# Tuning a minibinder against dihydrolipoamide dehydrogenase

The surface this binder covered on dihydrolipoamide dehydrogenase was a patch of β-strands rich in nonpolar and aromatic side chains, bordered by loops and charged residues. All structures and binding effects here were computed, and none was measured.

Target sequence: MKISIGFFRCVPSVIYTHPEVAWVGKTEEDLKAENVSYKIGSFPFMANSRAKTVNDSEGFVKILSDSETDKILGVHIIGPIAGEMIAEGVLAMEYGATAEDVARVCHAHPTMSEAFKEAAGSAAFGKPINF

Starting binder, 66 residues: GPPEERVVIERYPGADLARISFVVVDTDTGEEIPVSSSHEAPAAEVDFHVAAYRRADFDVEVRDHQ

Predicted complex (target, then binder):
Amino acid sequence: MKISIGFFRCVPSVIYTHPEVAWVGKTEEDLKAENVSYKIGSFPFMANSRAKTVNDSEGFVKILSDSETDKILGVHIIGPIAGEMIAEGVLAMEYGATAEDVARVCHAHPTMSEAFKEAAGSAAFGKPINF
Amino acid sequence: GPPEERVVIERYPGADLARISFVVVDTDTGEEIPVSSSHEAPAAEVDFHVAAYRRADFDVEVRDHQ
């Protein structure tokens, strides 16, 4: 039995600034250098109900997806608990998810993870799904 | 294109403080629209914050407060 080694394609980074920053995958600079056409979806934590409730609403979720396939190419978060939230992006990317795939998944309300869902919807459909 | 996120870090001349703010830039007009509250950080931490946020693919501008 042969086990595939090298599934560390989507290795996240976290820096504990205030607010935290976390990211995984490609930057816009990377994609431009590779001549990849991409879409951007974003959502500010100020528009997230849970972040407002806990008074920790600075920052954004930013998602880059392929213009043709909608496959998630990068996830970039400044915000409360960015280091915890990046795991959703890592998991999605390791399984080859599209931004639409994430946007269609139920995210509990109110949670900071709804900002991730909204950013994904912005990439896939061009508008935030939840206000 | 869609509006771009920007982190604005303003130094306060004469103080050991900076203010970190979050805006969205209208790419057609250049207008910065605040999207959250802001907070103060020690001026000594500015370079660390700039480097971290830029590594995470965010646009960061450092300015002196008028």

## Step 1: E5->K + H39->R

The binder bearing E5->K + H39->R was predicted to stick to the target worse than the starting design. Binder E5 had hydrogen-bonded to target S42, and binder H39 to target E58 and the H18 backbone. The variant could not be placed reliably, so neither mutation could be singled out.

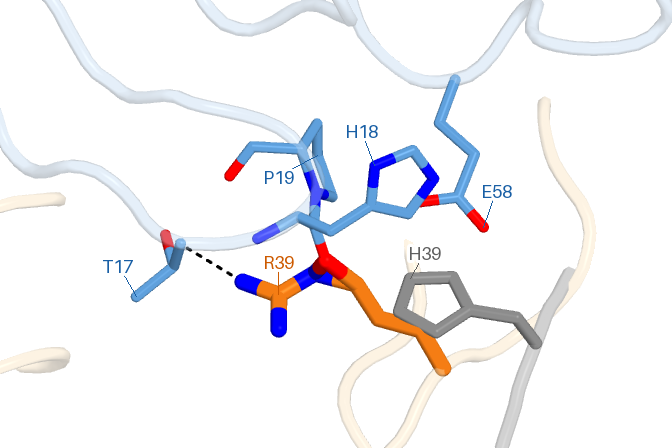
H39->R near target H18 and E58, with the old side chain gray, the new one orange and target residues blue. These views use one predicted model apiece and draw its polar contacts as dashes; the text counts only contacts that most of the models share.

## Step 2: H49->Y + Y53->L

When H49->Y + Y53->L was made, modelled recognition deteriorated, leaving no dependable pose. Binder H49 had rested on target T17, while binder Y53 covered target T17, V21 and I78 and hydrogen-bonded to the H18 and P19 backbone. Leucine lacks the hydroxyl for those bonds, which may have contributed.

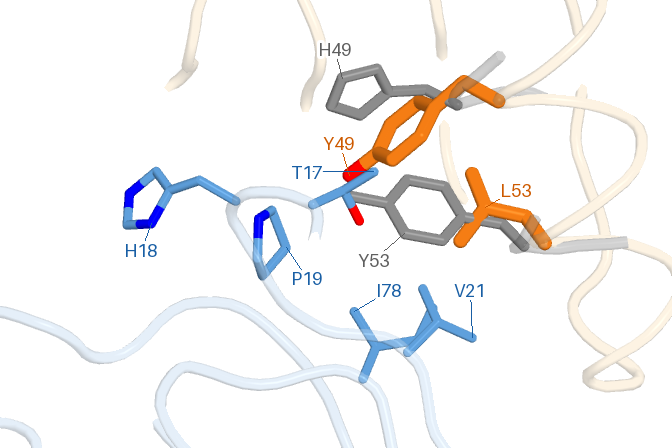
H49->Y + Y53->L beside target T17, H18, P19, V21 and I78.

## Step 3: A56->I + D57->S

The computed affinity conferred by A56->I + D57->S trailed that of the start. Binder A56 had sat against target V21 and W23, and binder D57 had formed a salt bridge with target K62. The new geometry was uncertain, but crowding by isoleucine and loss of the charge were both plausible costs.

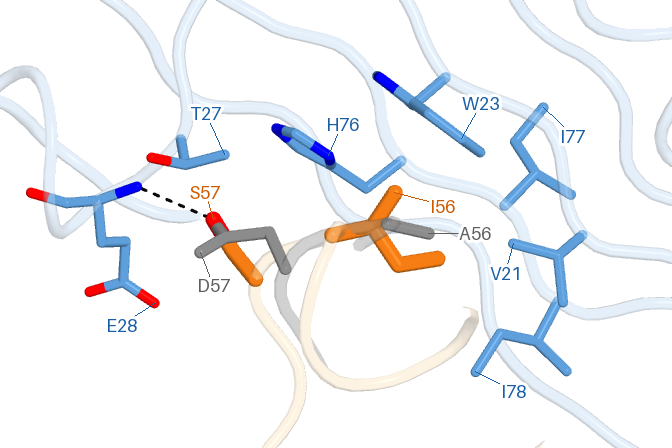
A56->I + D57->S near target V21, W23, E28 and H76.

## Step 4: A56->R + F58->E

With A56->R + F58->E in place, predicted binding was weaker than for the start, and no convincing complex emerged. Binder F58 had nestled among target F60, K62, H76, I77 and I78. Both mutations put charges where nonpolar side chains had packed, probably a poor exchange.

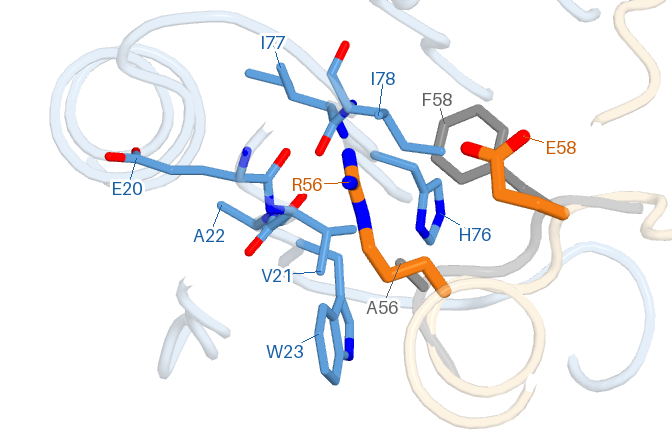
A56->R + F58->E laid onto the earlier pose, near target V21, W23 and I78.

## Step 5: E5->D + H39->R

The binder carrying E5->D + H39->R was predicted to hold the target better than the start, and became the best design so far. Binder D5 retained the contacts with target S42 and F60. Binder R39 formed salt bridges with target D56 and E58, suiting that acidic loop, although binder S36 lost touch with target M46.

Step 1 had the same arginine, so the difference between those variants lay in aspartate versus lysine at position 5.

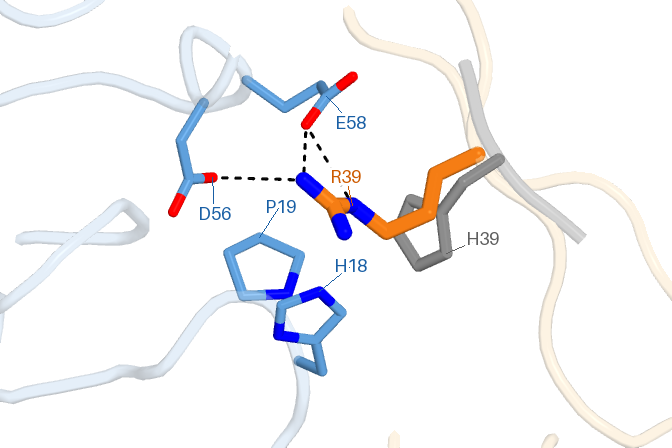
H39->R beside target H18, P19, D56 and E58.

## Step 6: S37->Y + F58->V

Once S37->Y + F58->V was introduced, computed recognition fell far below the best design so far. Binder S37 had hydrogen-bonded to target E58, and valine was probably too small to replace the binder's F58 ring. There was no trustworthy pose to show which change mattered.

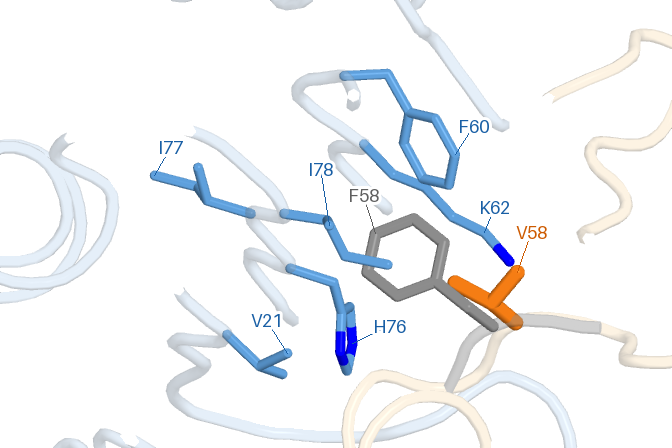
F58->V among target F60, K62, H76 and I78.

## Step 7: Y53->M + F58->Y

The predicted affinity of Y53->M + F58->Y roughly equalled that of the best design so far, and the pair was not kept. Binder M53 touched only target I78, while binder Y58 preserved most of the ring packing and added hydrogen bonds to the target backbone at F60, K62 and H76. A gain at one site may have offset a loss at the other.

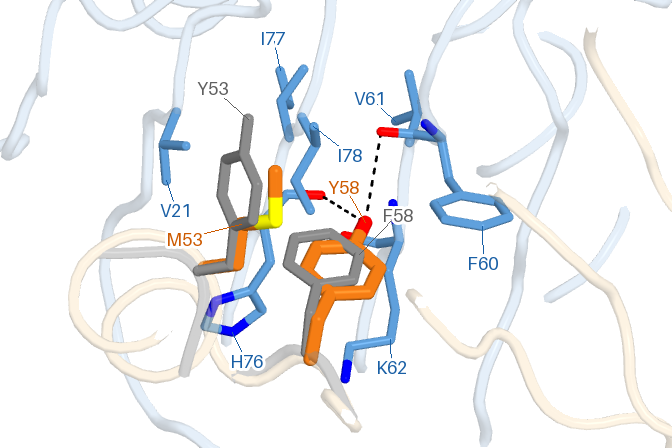
Y53->M + F58->Y with target V21, F60, K62, H76 and I78.

## Step 8: P3->R + E4->R

With P3->R + E4->R, modelled binding was stronger than for the best design so far, and both were carried forward. Neither original residue had made steady contact, nor did the new R3. Binder R4 formed a salt bridge with target E28, a plausible source of the gain despite the positive target K62 nearby.

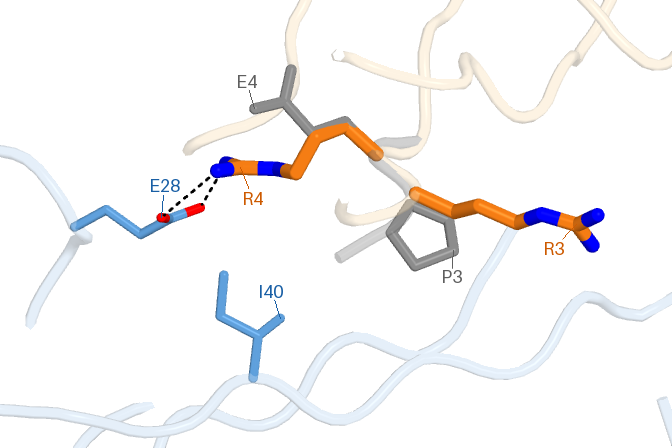
P3->R + E4->R with target E28 and I40.

## Step 9: D57->E + F58->L

The binder bearing D57->E + F58->L was expected to stick far worse than the best design so far, and its placement was unresolved. Binder D57 had bonded to target K62 and the E28 backbone. Glutamate kept the charge and leucine the nonpolar character, suggesting that this binder loop also depended on shape.

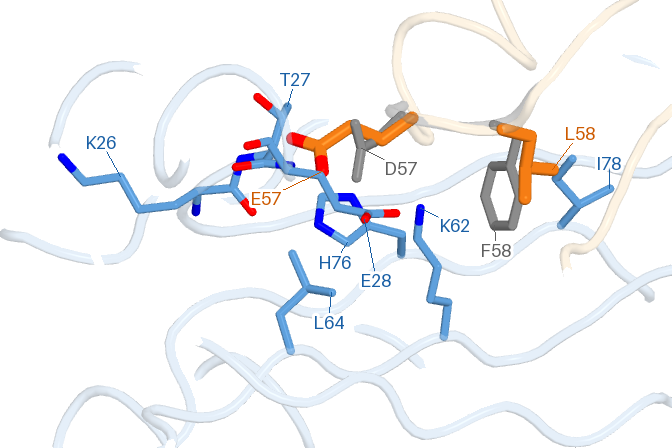
D57->E + F58->L overlaid on the earlier pose, near target E28, K62, H76 and I78.

## Step 10: I20->L + R55->K

After I20->L + R55->K, predicted recognition improved, giving a new best design so far. Binder L20 only grazed target H18 and now P19, and binder K55 lay on target W23 as arginine had. Binder F58 gained contact with target V21, while binder D57 stopped packing against target K62. These small shifts did not clearly explain the gain.

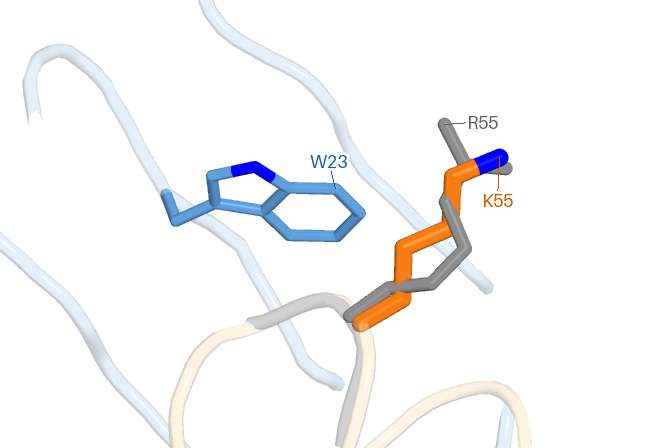
R55->K beside target W23.

## Step 11: R39->K + F58->H

The computed affinity of R39->K + F58->H lagged far behind the best design so far. Binder K39 stayed against target H18 and E58 but lost P19 and the bond to the H18 backbone. Binder H58 no longer reached target V21 or I77, so the smaller, more polar ring may have filled the site poorly.

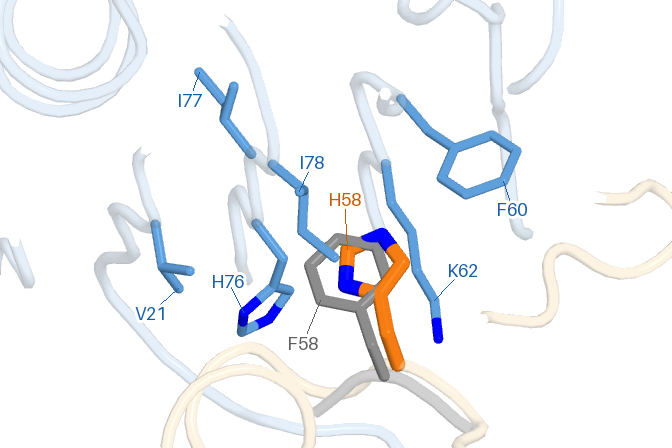
F58->H among target V21, F60, H76, I77 and I78.

## Step 12: A56->V + F58->V

With A56->V + F58->V in place, predicted binding was far weaker than for the best design so far. No reliable arrangement was found. One valine added bulk where binder A56 had met target W23, and the other removed the aromatic ring, as in step 6.

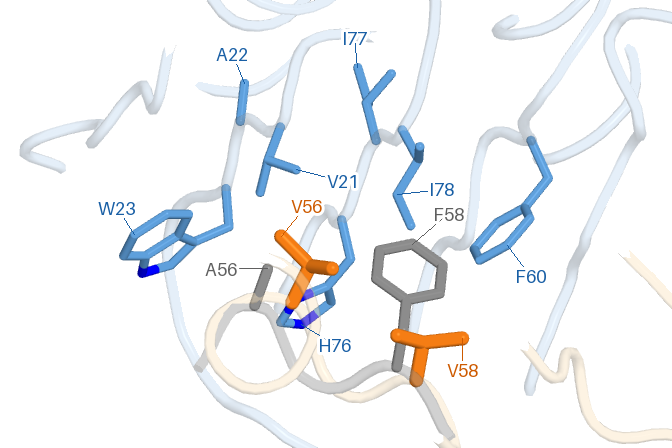
A56->V + F58->V near target W23, F60, H76 and I78.

## Step 13: R39->V + D57->E

The binder carrying R39->V + D57->E was modelled to hold on far worse than the best design so far. Binder V39 lost target H18 and P19, retaining only E58. Binder E57 bonded to the target backbone at E28 and E29 but gave up the K62 salt bridge. Either loss could have been costly.

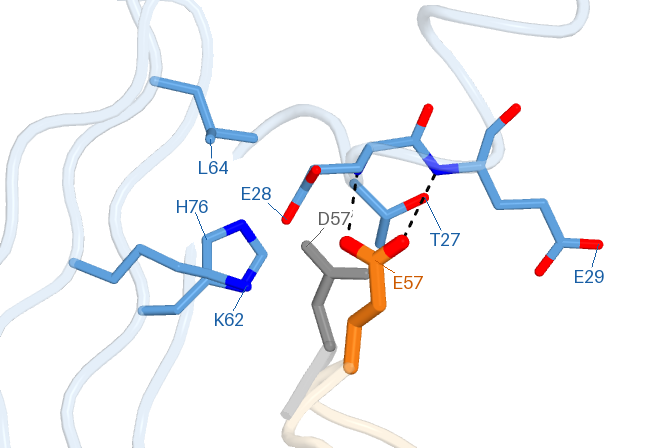
D57->E near target T27, E28, E29 and K62.

## Step 14: H49->T + K55->F

When H49->T + K55->F was made, computed recognition continued about unaltered, so the best design so far stayed. Binder T49 still touched target T17 without histidine's bond to the H18 backbone, and binder F55 took over lysine's contact with target W23. Both positions seemed tolerant, unless opposing effects cancelled.

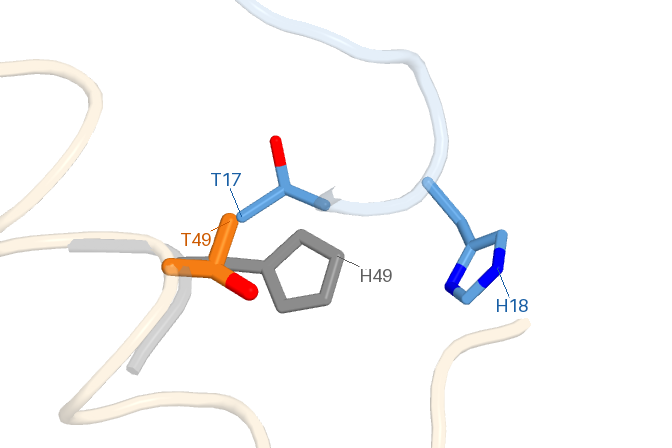
H49->T beside target T17 and H18.

## Step 15: D5->E + A52->I

The predicted affinity conferred by D5->E + A52->I trailed that of the best design so far. Binder E5 still met target S42 and F60. Binder I52 touched target T17 instead of I15, while binder F48 lost target I15 and binder H49 lost target T17 and H18. The bulkier isoleucine may have unsettled the helix's fit.

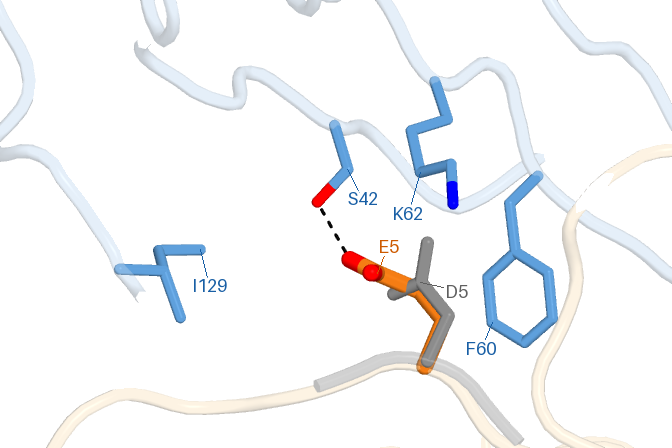
D5->E near target S42, F60 and K62.

## Step 16: V23->M + H49->N

With V23->M + H49->N, modelled binding was stronger than for the best design so far, and both were kept. Binder M23 merely brushed target F60, as valine had. Binder N49 reproduced histidine's contacts with target T17 and the H18 backbone, and binder F58 lost target V21. The contacts left the improvement unexplained.

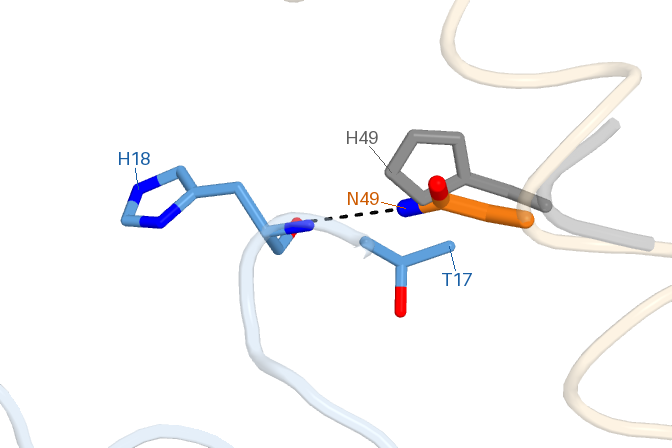
H49->N beside target T17 and H18.

## Step 17: D5->W + V35->M

The binder bearing D5->W + V35->M was predicted to stick far worse than the best design so far. Binder W5 kept the bond to target S42 and reached P44, but binder M35 lost target P44 and F60, and binder F58 lost target K62. The larger side chains may have competed for room around target F60.

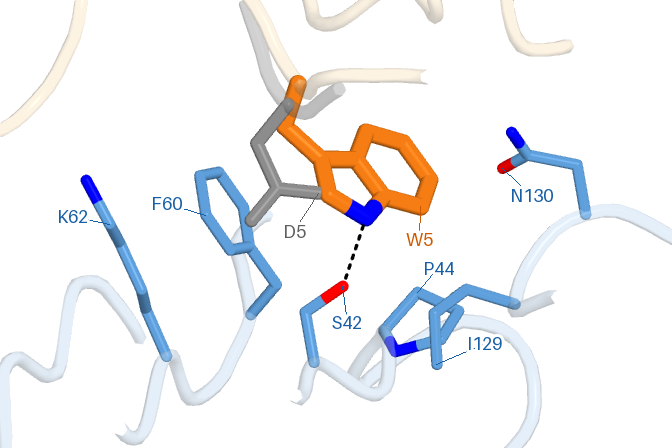
D5->W near target S42, P44, F60 and K62.

## What this target wants from a binder

The overall best came from step 16 and was predicted to bind far better than the start, with a confidently modelled interface. It carried P3->R + E4->R + E5->D + I20->L + V23->M + H39->R + H49->N + R55->K.

Final sequence: GPRRDRVVIERYPGADLARLSFMVVDTDTGEEIPVSSSREAPAAEVDFNVAAYRKADFDVEVRDHQ

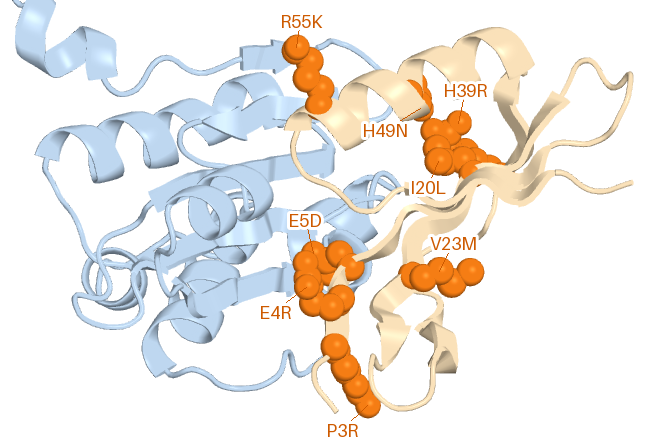
The final complex, with the target pale blue, the binder pale orange and side chains that differ from the start as orange spheres.

The predictions favored an aromatic centre, with binder F22, Y53 and F58 covering the patch around target V21, F60 and I78. Among variants at binder position 58, only the one containing tyrosine held level. Around that centre, they favored short acids at binder positions 5 and 57, facing target S42 and K62, and arginines at binder positions 4 and 39, facing target E28 and E58. A polar residue at binder position 49 suited the target's T17 and H18 loop.

Because mutations came in pairs, the cautions are inferences. The predictions argued against aliphatic, charged or smaller polar replacements for binder F58, bulk in place of binder A52 or A56, and lengthening or neutralizing binder D5 or D57.